# Side-chain changes in a minibinder against an ASCH domain-containing protein

Target, an ASCH domain-containing protein from Enterobacterales: MTYPEERFRIGKVLYVDEKIMKALSIVRPAGTQIANGLKRLEIRKWFPDVRSGEKILLIENENFLMEEGQQAVGEAVAIITLGDIREFKREDVLAACASYYEEGWLAWQIKTVQKIENAFSIRAARKLYDVDDSVLTSARLIKIW

Starting binder, 66 residues: DKERIKEFKEVIEAVKKNGGDSEKAKLVRKFMKKYGYTKERAEAVADELINGNYQQAFAAVFIELQ

Here is the predicted structure of the unmutated complex.
């Protein structure tokens, strides 16, 4: 989804719309597990507000971000798309690389994964948020699936 | 949530202070009694703490905030 910037003509260069993509914050090692094709499900209690096939920049943090508005420096490790969102079930524990099962969660299917070979530092926020897709200009992507 | 976060930071410091010799069974009983965790969840958190994986322990305790 692209958010337009206001256009200016008098005394200024014409500015065009910036491209915006979604980023998802995740704590280590879950982001690396996804980027390497090991973790096939992400477990959350909320439905992701993304369109079918929408690419998501996966940002891995060393520290778990707990407070609203909290920001840190994370690492962009992959670009993913999501498939089905369904109930987390005990048989899902291994595919989710989860340490335990607990009812009442959602399993987000990881449909496609492009690993960022030259992973880079980027500002991280909680949950899903907007980033400028120009951060990917120099990224080298490897299709994992 | 601020009170739970503060209390859990104190648990981490206690585990660090004991040189990693904290007994898993004691941690499991504490988490089940104090936080109301299932045994499975309490064991997973205790394992992360004993192994020194403190941020993963935070994630396991406060995953509802993610």
């Amino acid at each position: 989804m692209t958010y337009p910037e206001e256009r200016f003509r008098i005394g200024k260069v014409l500015y065009v719309d910036e491209k915006i993509m979604k980023a998802l914050s995740i704590v280590r090692p879950a982001g690396t597990q996804i980027a390497n094709g090991l973790k096939r499900l992400e477990i959350r209690k909320w439905f992701p507000d993304v369109r079918s096939g929408e690419k998501i920049l996966l940002i891995e943090n060393e520290n778990f971000l707990m407070e609203e508005g909290q920001q840190a420096v994370g690492e962009a490790v992959a670009i993913i798309t999501l498939g089905d969102i369904r109930e987390f079930k005990r048989e899902d524990v291994l595919a989710a690389c989860a340490s335990y099962y607990e009812e009442g969660w959602l399993a987000w299917q990881i449909k496609t994964v492009q690993k960022i070979e030259n992973a880079f530092s980027i500002r991280a926020a909680r949950k899903l948020y907007d980033v400028d897709d120009s951060v990917l200009t120099s990224a080298r992507l490897i299709k994992i699936w | 949530d601020k009170e739970r976060i503060k209390e859990f930071k104190e648990v981490i410091e206690a585990v660090k202070k004991n040189g990693g010799d904290s007994e898993k069974a004691k941690l499991v009983r504490k988490f089940m009694k104090k936080y109301g965790y299932t045994k499975e969840r309490a064991e997973a958190v205790a394992d992360e703490l004993i192994n020194g994986n403190y941020q993963q322990a935070f994630a396991a305790v406060f995953i509802e905030l993610q």

The site consists mostly of target loops. It offers hydrophobic surface at Phe64, Met66, Tyr100 and Trp105, along with charged groups at Arg44, Lys45, Arg90, Glu102 and Arg126. Binder helix 3 lies against the target's Tyr100 loop, helix 4 meets the target's Phe64 loop, and the C-terminal tail reaches target Arg44, Trp46 and Trp105.

Every outcome and contact below reflects how a computational model sees the interface, and none is a laboratory measurement. Each candidate is made from, and compared with, the best design so far, called the parent sequence. Changes always refer to the binder.

## 1. R41W + F62N

The R41W + F62N candidate ranks far lower than the starting design. Originally, binder Arg41 in helix 3 rests on target Tyr100 and forms a salt bridge with Glu102, while binder Phe62 in the tail lies against target Phe64. The candidate cannot be placed reliably, so its contacts are unknown. Losing the positive charge, the aromatic contact or both could account for the drop.

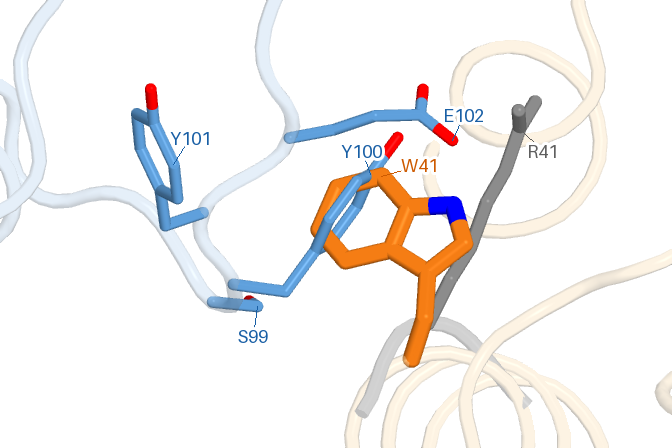
R41W overlaid on the earlier design's pose, with the old side chain gray, the new one orange, and target Ser99, Tyr100, Tyr101 and Glu102 blue. These views use one predicted model apiece and draw its polar contacts as dashes; some don't hold up in repeat predictions, and the text doesn't count them.

## 2. E64V

With E64V, the binder is predicted to bind more weakly. Its tail residue Glu64 touches target Lys45 and Trp105 but also sits near the like charge of Glu102. Valine would remove that repulsion, yet no dependable complex emerges. The acid may be useful beside target Lys45, or a β-branched residue may suit the tail poorly.

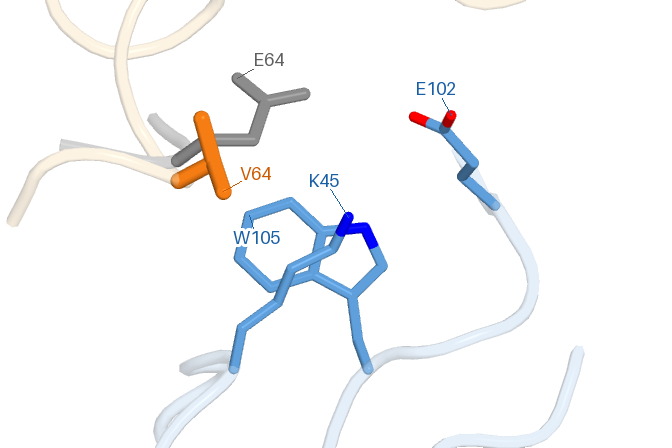
E64V beside target Lys45, Glu102 and Trp105.

## 3. R41Q + F62W

Combining R41Q + F62W gives a design that ranks lower. Glutamine is polar but neutral and cannot reproduce the salt bridge to target Glu102, and tryptophan needs more room than the phenylalanine that met target Phe64. The binding geometry is uncertain, and the effects of the two changes cannot be separated.

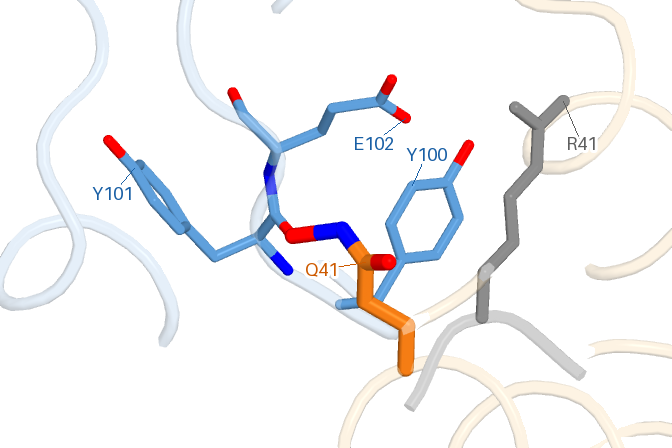
R41Q with target Tyr100, Tyr101 and Glu102.

## 4. E40V + Q55M

E40V + Q55M is predicted to bind far worse. In the parent sequence, Glu40 of helix 3 pairs with target Arg90, lies against Tyr100 and Tyr101, and hydrogen-bonds to the Tyr101 backbone. Binder Gln55, in helix 4, touches target Asn63 and hydrogen-bonds to the Phe64 backbone. The model finds no convincing placement for the candidate, plausibly because the hydrophobic replacements cannot supply these directional polar interactions.

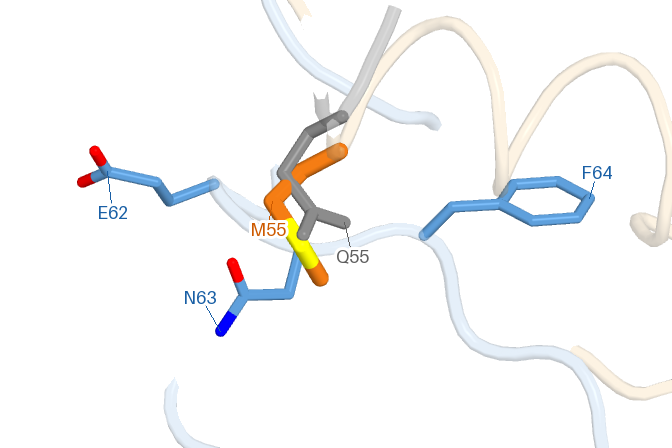
Q55M superimposed on the earlier pose, near target Glu62, Asn63 and Phe64.

## 5. F62Y

F62Y ranks about level with the parent sequence and is not kept. Tyrosine contacts target Phe64 just as phenylalanine does. The shared ring appears to do the same job, with no evident benefit or cost from the hydroxyl.

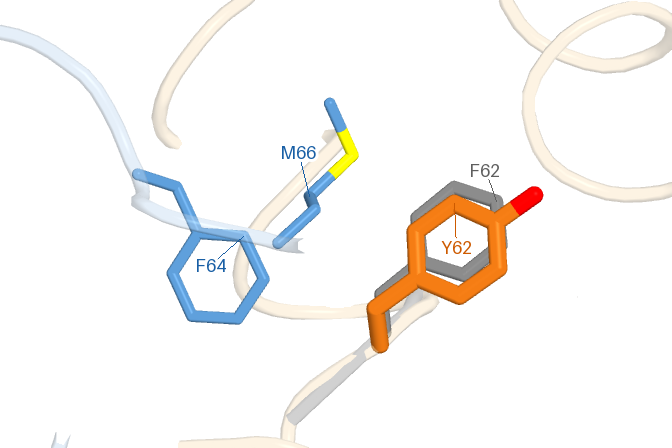
F62Y next to target Phe64 and Met66.

## 6. R41K + I63R

The pair R41K + I63R is predicted to bind better and becomes the parent sequence. Binder Lys41 preserves both the contact with target Tyr100 and the salt bridge to Glu102, a charge pairing unavailable to tryptophan or glutamine. In the tail, Arg63 stays on target Trp105, as isoleucine did, and also reaches Ile43. The gain could come from the fit of the shorter cation in helix 3 or from the extended tail contact; this candidate does not distinguish them.

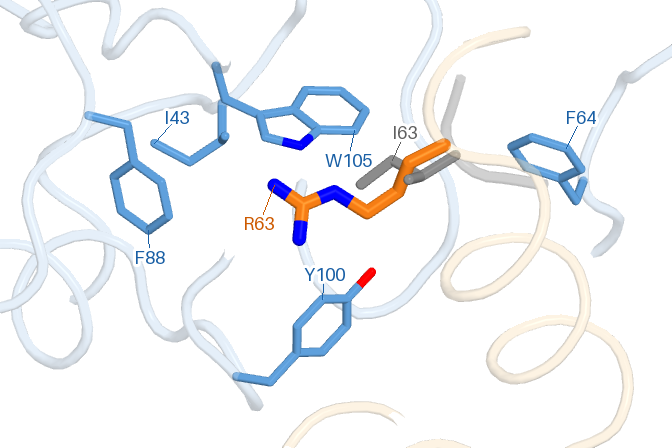
I63R among target Ile43, Phe64, Phe88, Tyr100 and Trp105.

## 7. A44Q + Q56I

Against the new parent sequence, A44Q + Q56I ranks far lower. Binder Ala44 in helix 3 sits against target Ser99 and Tyr100, and binder Gln56 in helix 4 hydrogen-bonds to the backbone of target Arg28. No trustworthy arrangement is obtained after the changes. Glutamine may be too large for the space alanine occupies, and an isoleucine side chain cannot form the hydrogen bond.

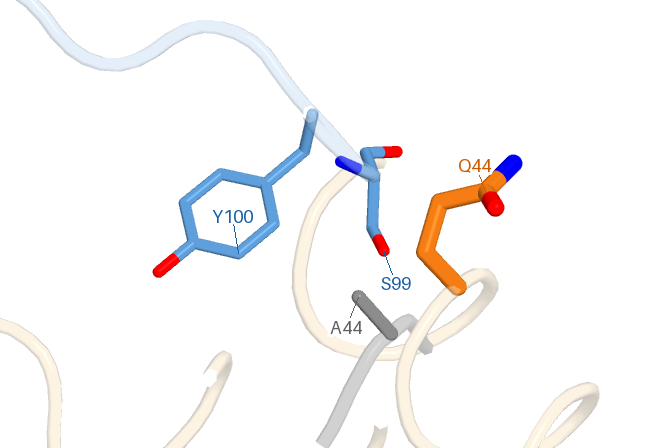
A44Q facing target Ser99 and Tyr100.

## 8. F58D + E64R

Much weaker binding is predicted for F58D + E64R. Phe58 in binder helix 4 covers target Phe64 and Met66, whereas binder Glu64 now only grazes target Lys45 and Trp105. Aspartate would bring a charge onto a hydrophobic patch, and arginine would put a positive charge near target Lys45. Either could be costly, but the candidate's position on the target is unresolved.

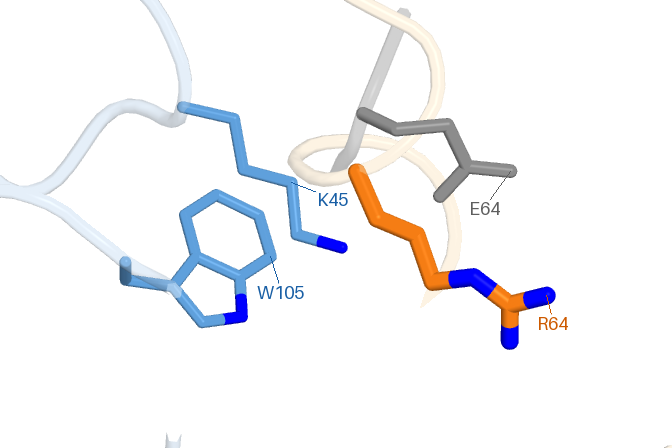
E64R with target Lys45 and Trp105.

## 9. R63W + Q66K

The tail changes R63W + Q66K lower the ranking. Binder Trp63 keeps target Trp105 but exchanges Ile43 for Lys45. In the parent sequence, the terminal Gln66 hydrogen-bonds to target Glu42, lies against Arg44 and Phe64, and bonds through its own backbone to Trp46. Lysine loses the Glu42 bond and keeps the rest, adding a hydrogen bond to the target's Ile43 backbone and a contact with Trp105. However, its charge ends up close to target Arg44.

The effects spread along the binder. Its Glu48 gains a hydrogen bond to target Ser99 and its Leu65 meets target Phe64, while its Ala60 loses a backbone bond to target Tyr100 and its Phe62 leaves target Phe64. Repulsion and these losses may outweigh the new contacts.

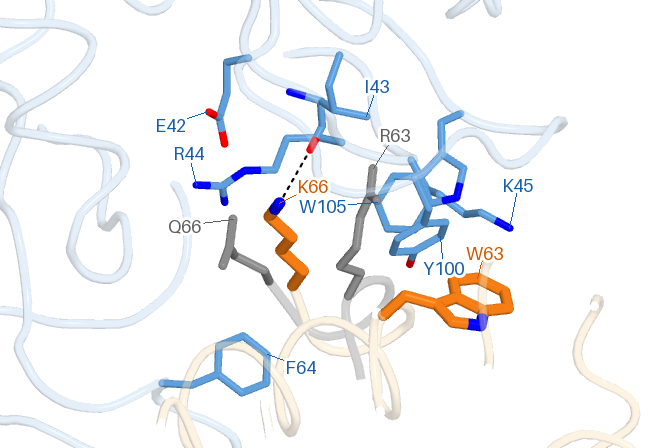
R63W + Q66K amid target Glu42, Ile43, Arg44, Lys45, Phe64 and Trp105.

## 10. Q66F

On its own, Q66F is predicted to bind worse. The ring lies against target Phe64, Leu65, Met66 and Arg126, giving up glutamine's hydrogen bonds with target Glu42 and Trp46 and its contact with Arg44. The added hydrophobic contact apparently does not repay the loss of polar anchoring at the end of the chain.

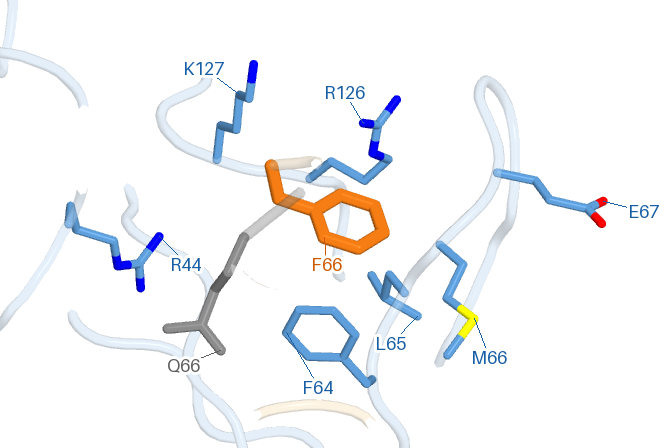
Q66F with target Arg44, Phe64, Leu65, Met66 and Arg126.

## 11. E40F + Q66D

E40F + Q66D ranks far below the parent sequence. Phenylalanine, like valine earlier, cannot maintain the links from binder position 40 to target Arg90 and the Tyr101 backbone. Aspartate shortens the terminal side chain and introduces a negative charge where glutamine bonded to target Glu42. Both are reasonable explanations, although the modelled complex is too uncertain to confirm either.

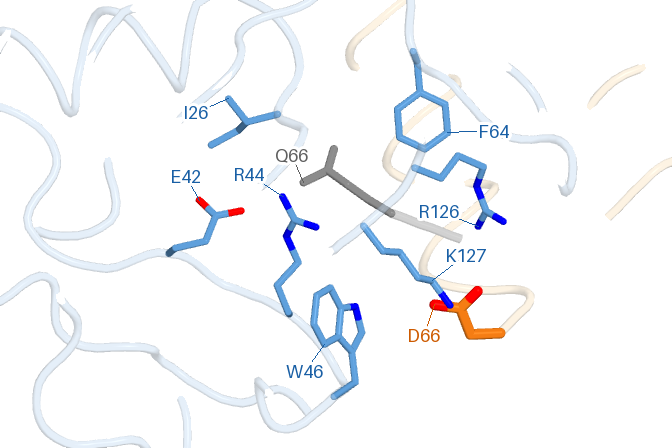
Q66D laid over the earlier pose, with target Glu42, Arg44, Trp46, Phe64 and Arg126.

## 12. F58M

F58M is predicted to bind more tightly and is carried forward with R41K + I63R. Phenylalanine at this helix 4 position touched target Phe64 and Met66, whereas methionine touches only Met66, so the contacts alone do not explain the gain. A flexible side chain that remains hydrophobic may let the helix settle more comfortably.

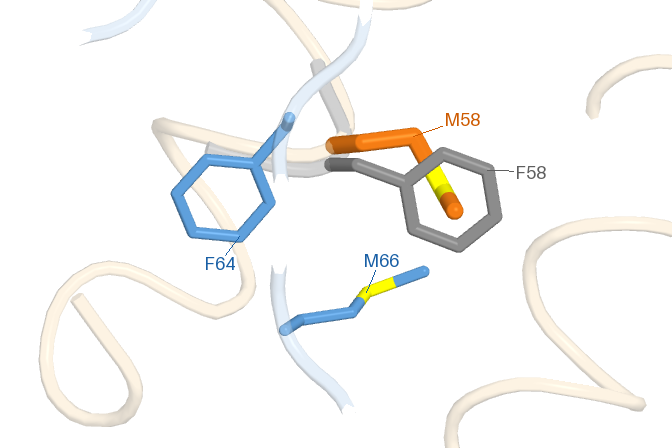
F58M beside target Phe64 and Met66.

## 13. Q66Y

The candidate carrying Q66Y ranks lower. Tyrosine retains the contacts with target Arg44 and Phe64, extends to Ile26 and Val27, and hydrogen-bonds to the Val27 backbone. Its own backbone now bonds to target Arg44 instead of Trp46, and binder Leu65 loses contact with target Met66. As with phenylalanine, a terminal ring seems to draw the tail out of a more favorable position.

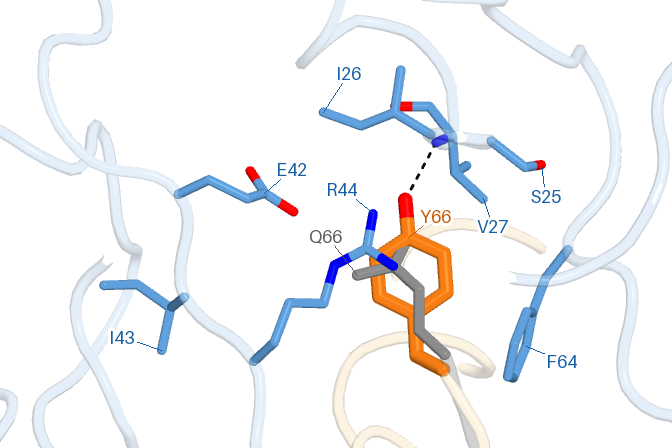
Q66Y near target Ile26, Val27, Arg44 and Phe64.

## 14. R63I

Restoring the original residue with R63I gives better predicted binding, and this candidate becomes the parent sequence. With Met58 in the binder, Arg63 touches only target Trp105; isoleucine contacts Ile43, Lys45 and Trp105. A compact hydrophobic side chain probably fits this surface better than a long cation. The result hints that Lys41 drove the gain in candidate 6, although R41K is never tested alone and the background has since changed.

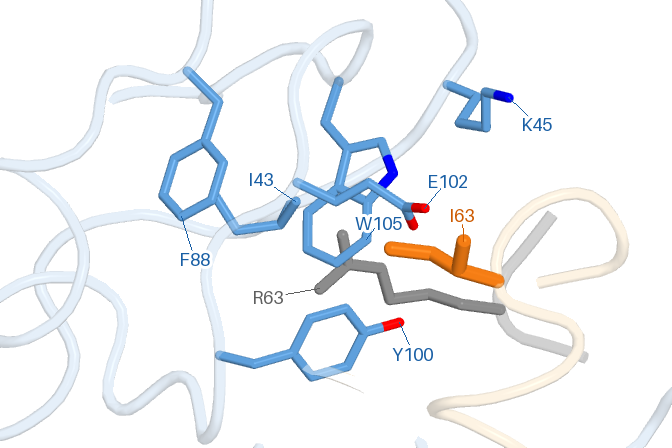
R63I among target Ile43, Lys45, Phe88, Tyr100 and Trp105.

## 15. Q55L

With Q55L, the design is predicted to bind far more weakly. Leucine touches target Val27, Glu62, Asn63 and Phe64 but cannot make glutamine's hydrogen bond to the Phe64 backbone. Binder Ile63 also loses contact with target Lys45. This single change suggests that the hydrogen bond matters more than broader packing, consistent with the methionine in candidate 4.

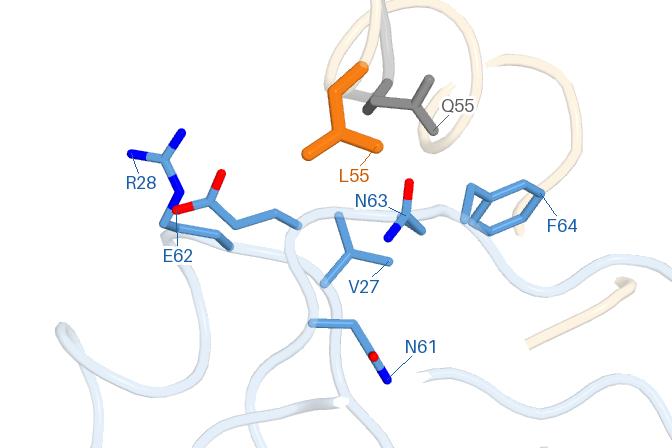
Q55L with target Val27, Glu62, Asn63 and Phe64.

## 16. A44D

A44D ranks far lower, leaving the parent sequence in place. Alanine's methyl group fits against target Ser99 and Tyr100, while the aspartate variant has no well-defined binding mode. Together with candidate 7, this points to a close approach of helix 3 that leaves little room for a larger polar group. The added charge may increase the penalty.

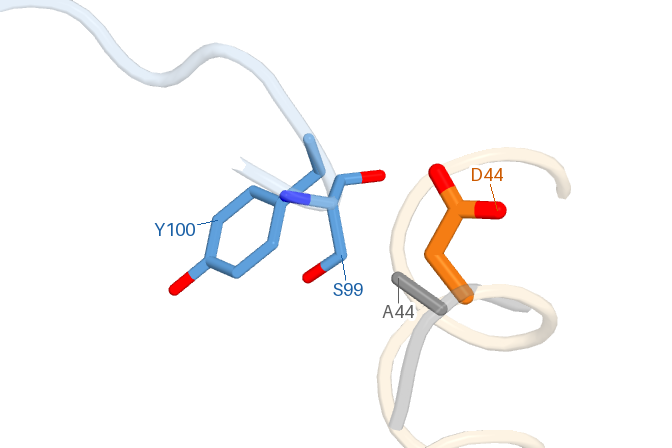
A44D placed on the earlier pose, opposite target Ser99 and Tyr100.

## The resulting design and what the target favors

The best design is candidate 14: DKERIKEFKEVIEAVKKNGGDSEKAKLVRKFMKKYGYTKEKAEAVADELINGNYQQAMAAVFIELQ

It differs from the start by R41K + F58M, ranks far higher, and has a confidently predicted interface.

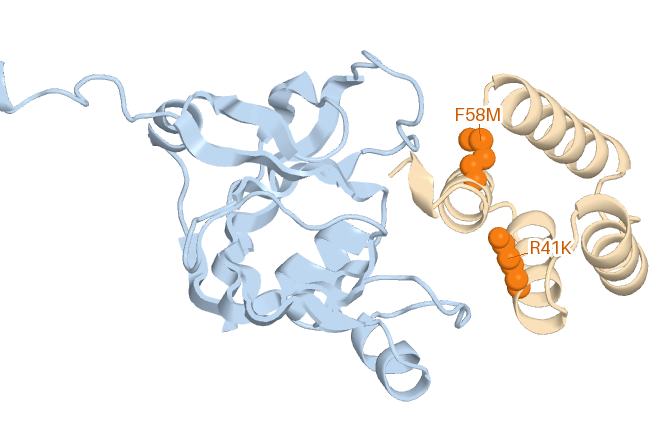
The whole final complex, with the target pale blue, the binder pale orange and the side chains of R41K + F58M as orange spheres.

In binder helix 3, the predictions favor glutamate at position 40 to engage target Arg90 and the Tyr101 backbone, a cation at 41 (lysine in the best design) for target Glu102, and a small alanine at 44 against target Ser99 and Tyr100. The evidence for positions 40 and 41 comes only from paired changes.

In helix 4, they favor Gln55 for its hydrogen bond to the target's Phe64 backbone and a flexible hydrophobic Met58 against target Met66. Binder Gln56 bonds to the target's Arg28 backbone, though its contribution is not isolated. The binder's Ile5, Ala59, Ala60 and Leu65 also contact the target but are untested.

In the tail, the preferred residues are Ile63 against target Ile43, Lys45 and Trp105, and Gln66 with its backbone bonded to target Trp46. Binder position 62 accepts phenylalanine or tyrosine, and glutamate outranks valine at 64, although neither position makes a notable contact in the final complex.

The predictions argue against replacing hydrogen-bonding side chains with hydrophobic ones, putting larger polar groups at binder position 44, or ending the chain with an aromatic ring. Less directly, they also disfavor an acid at binder position 58 and new positive charge near target Arg44 or Lys45. At this site, modelled binding tends to benefit more from preserving specific polar anchors than from touching more of the target.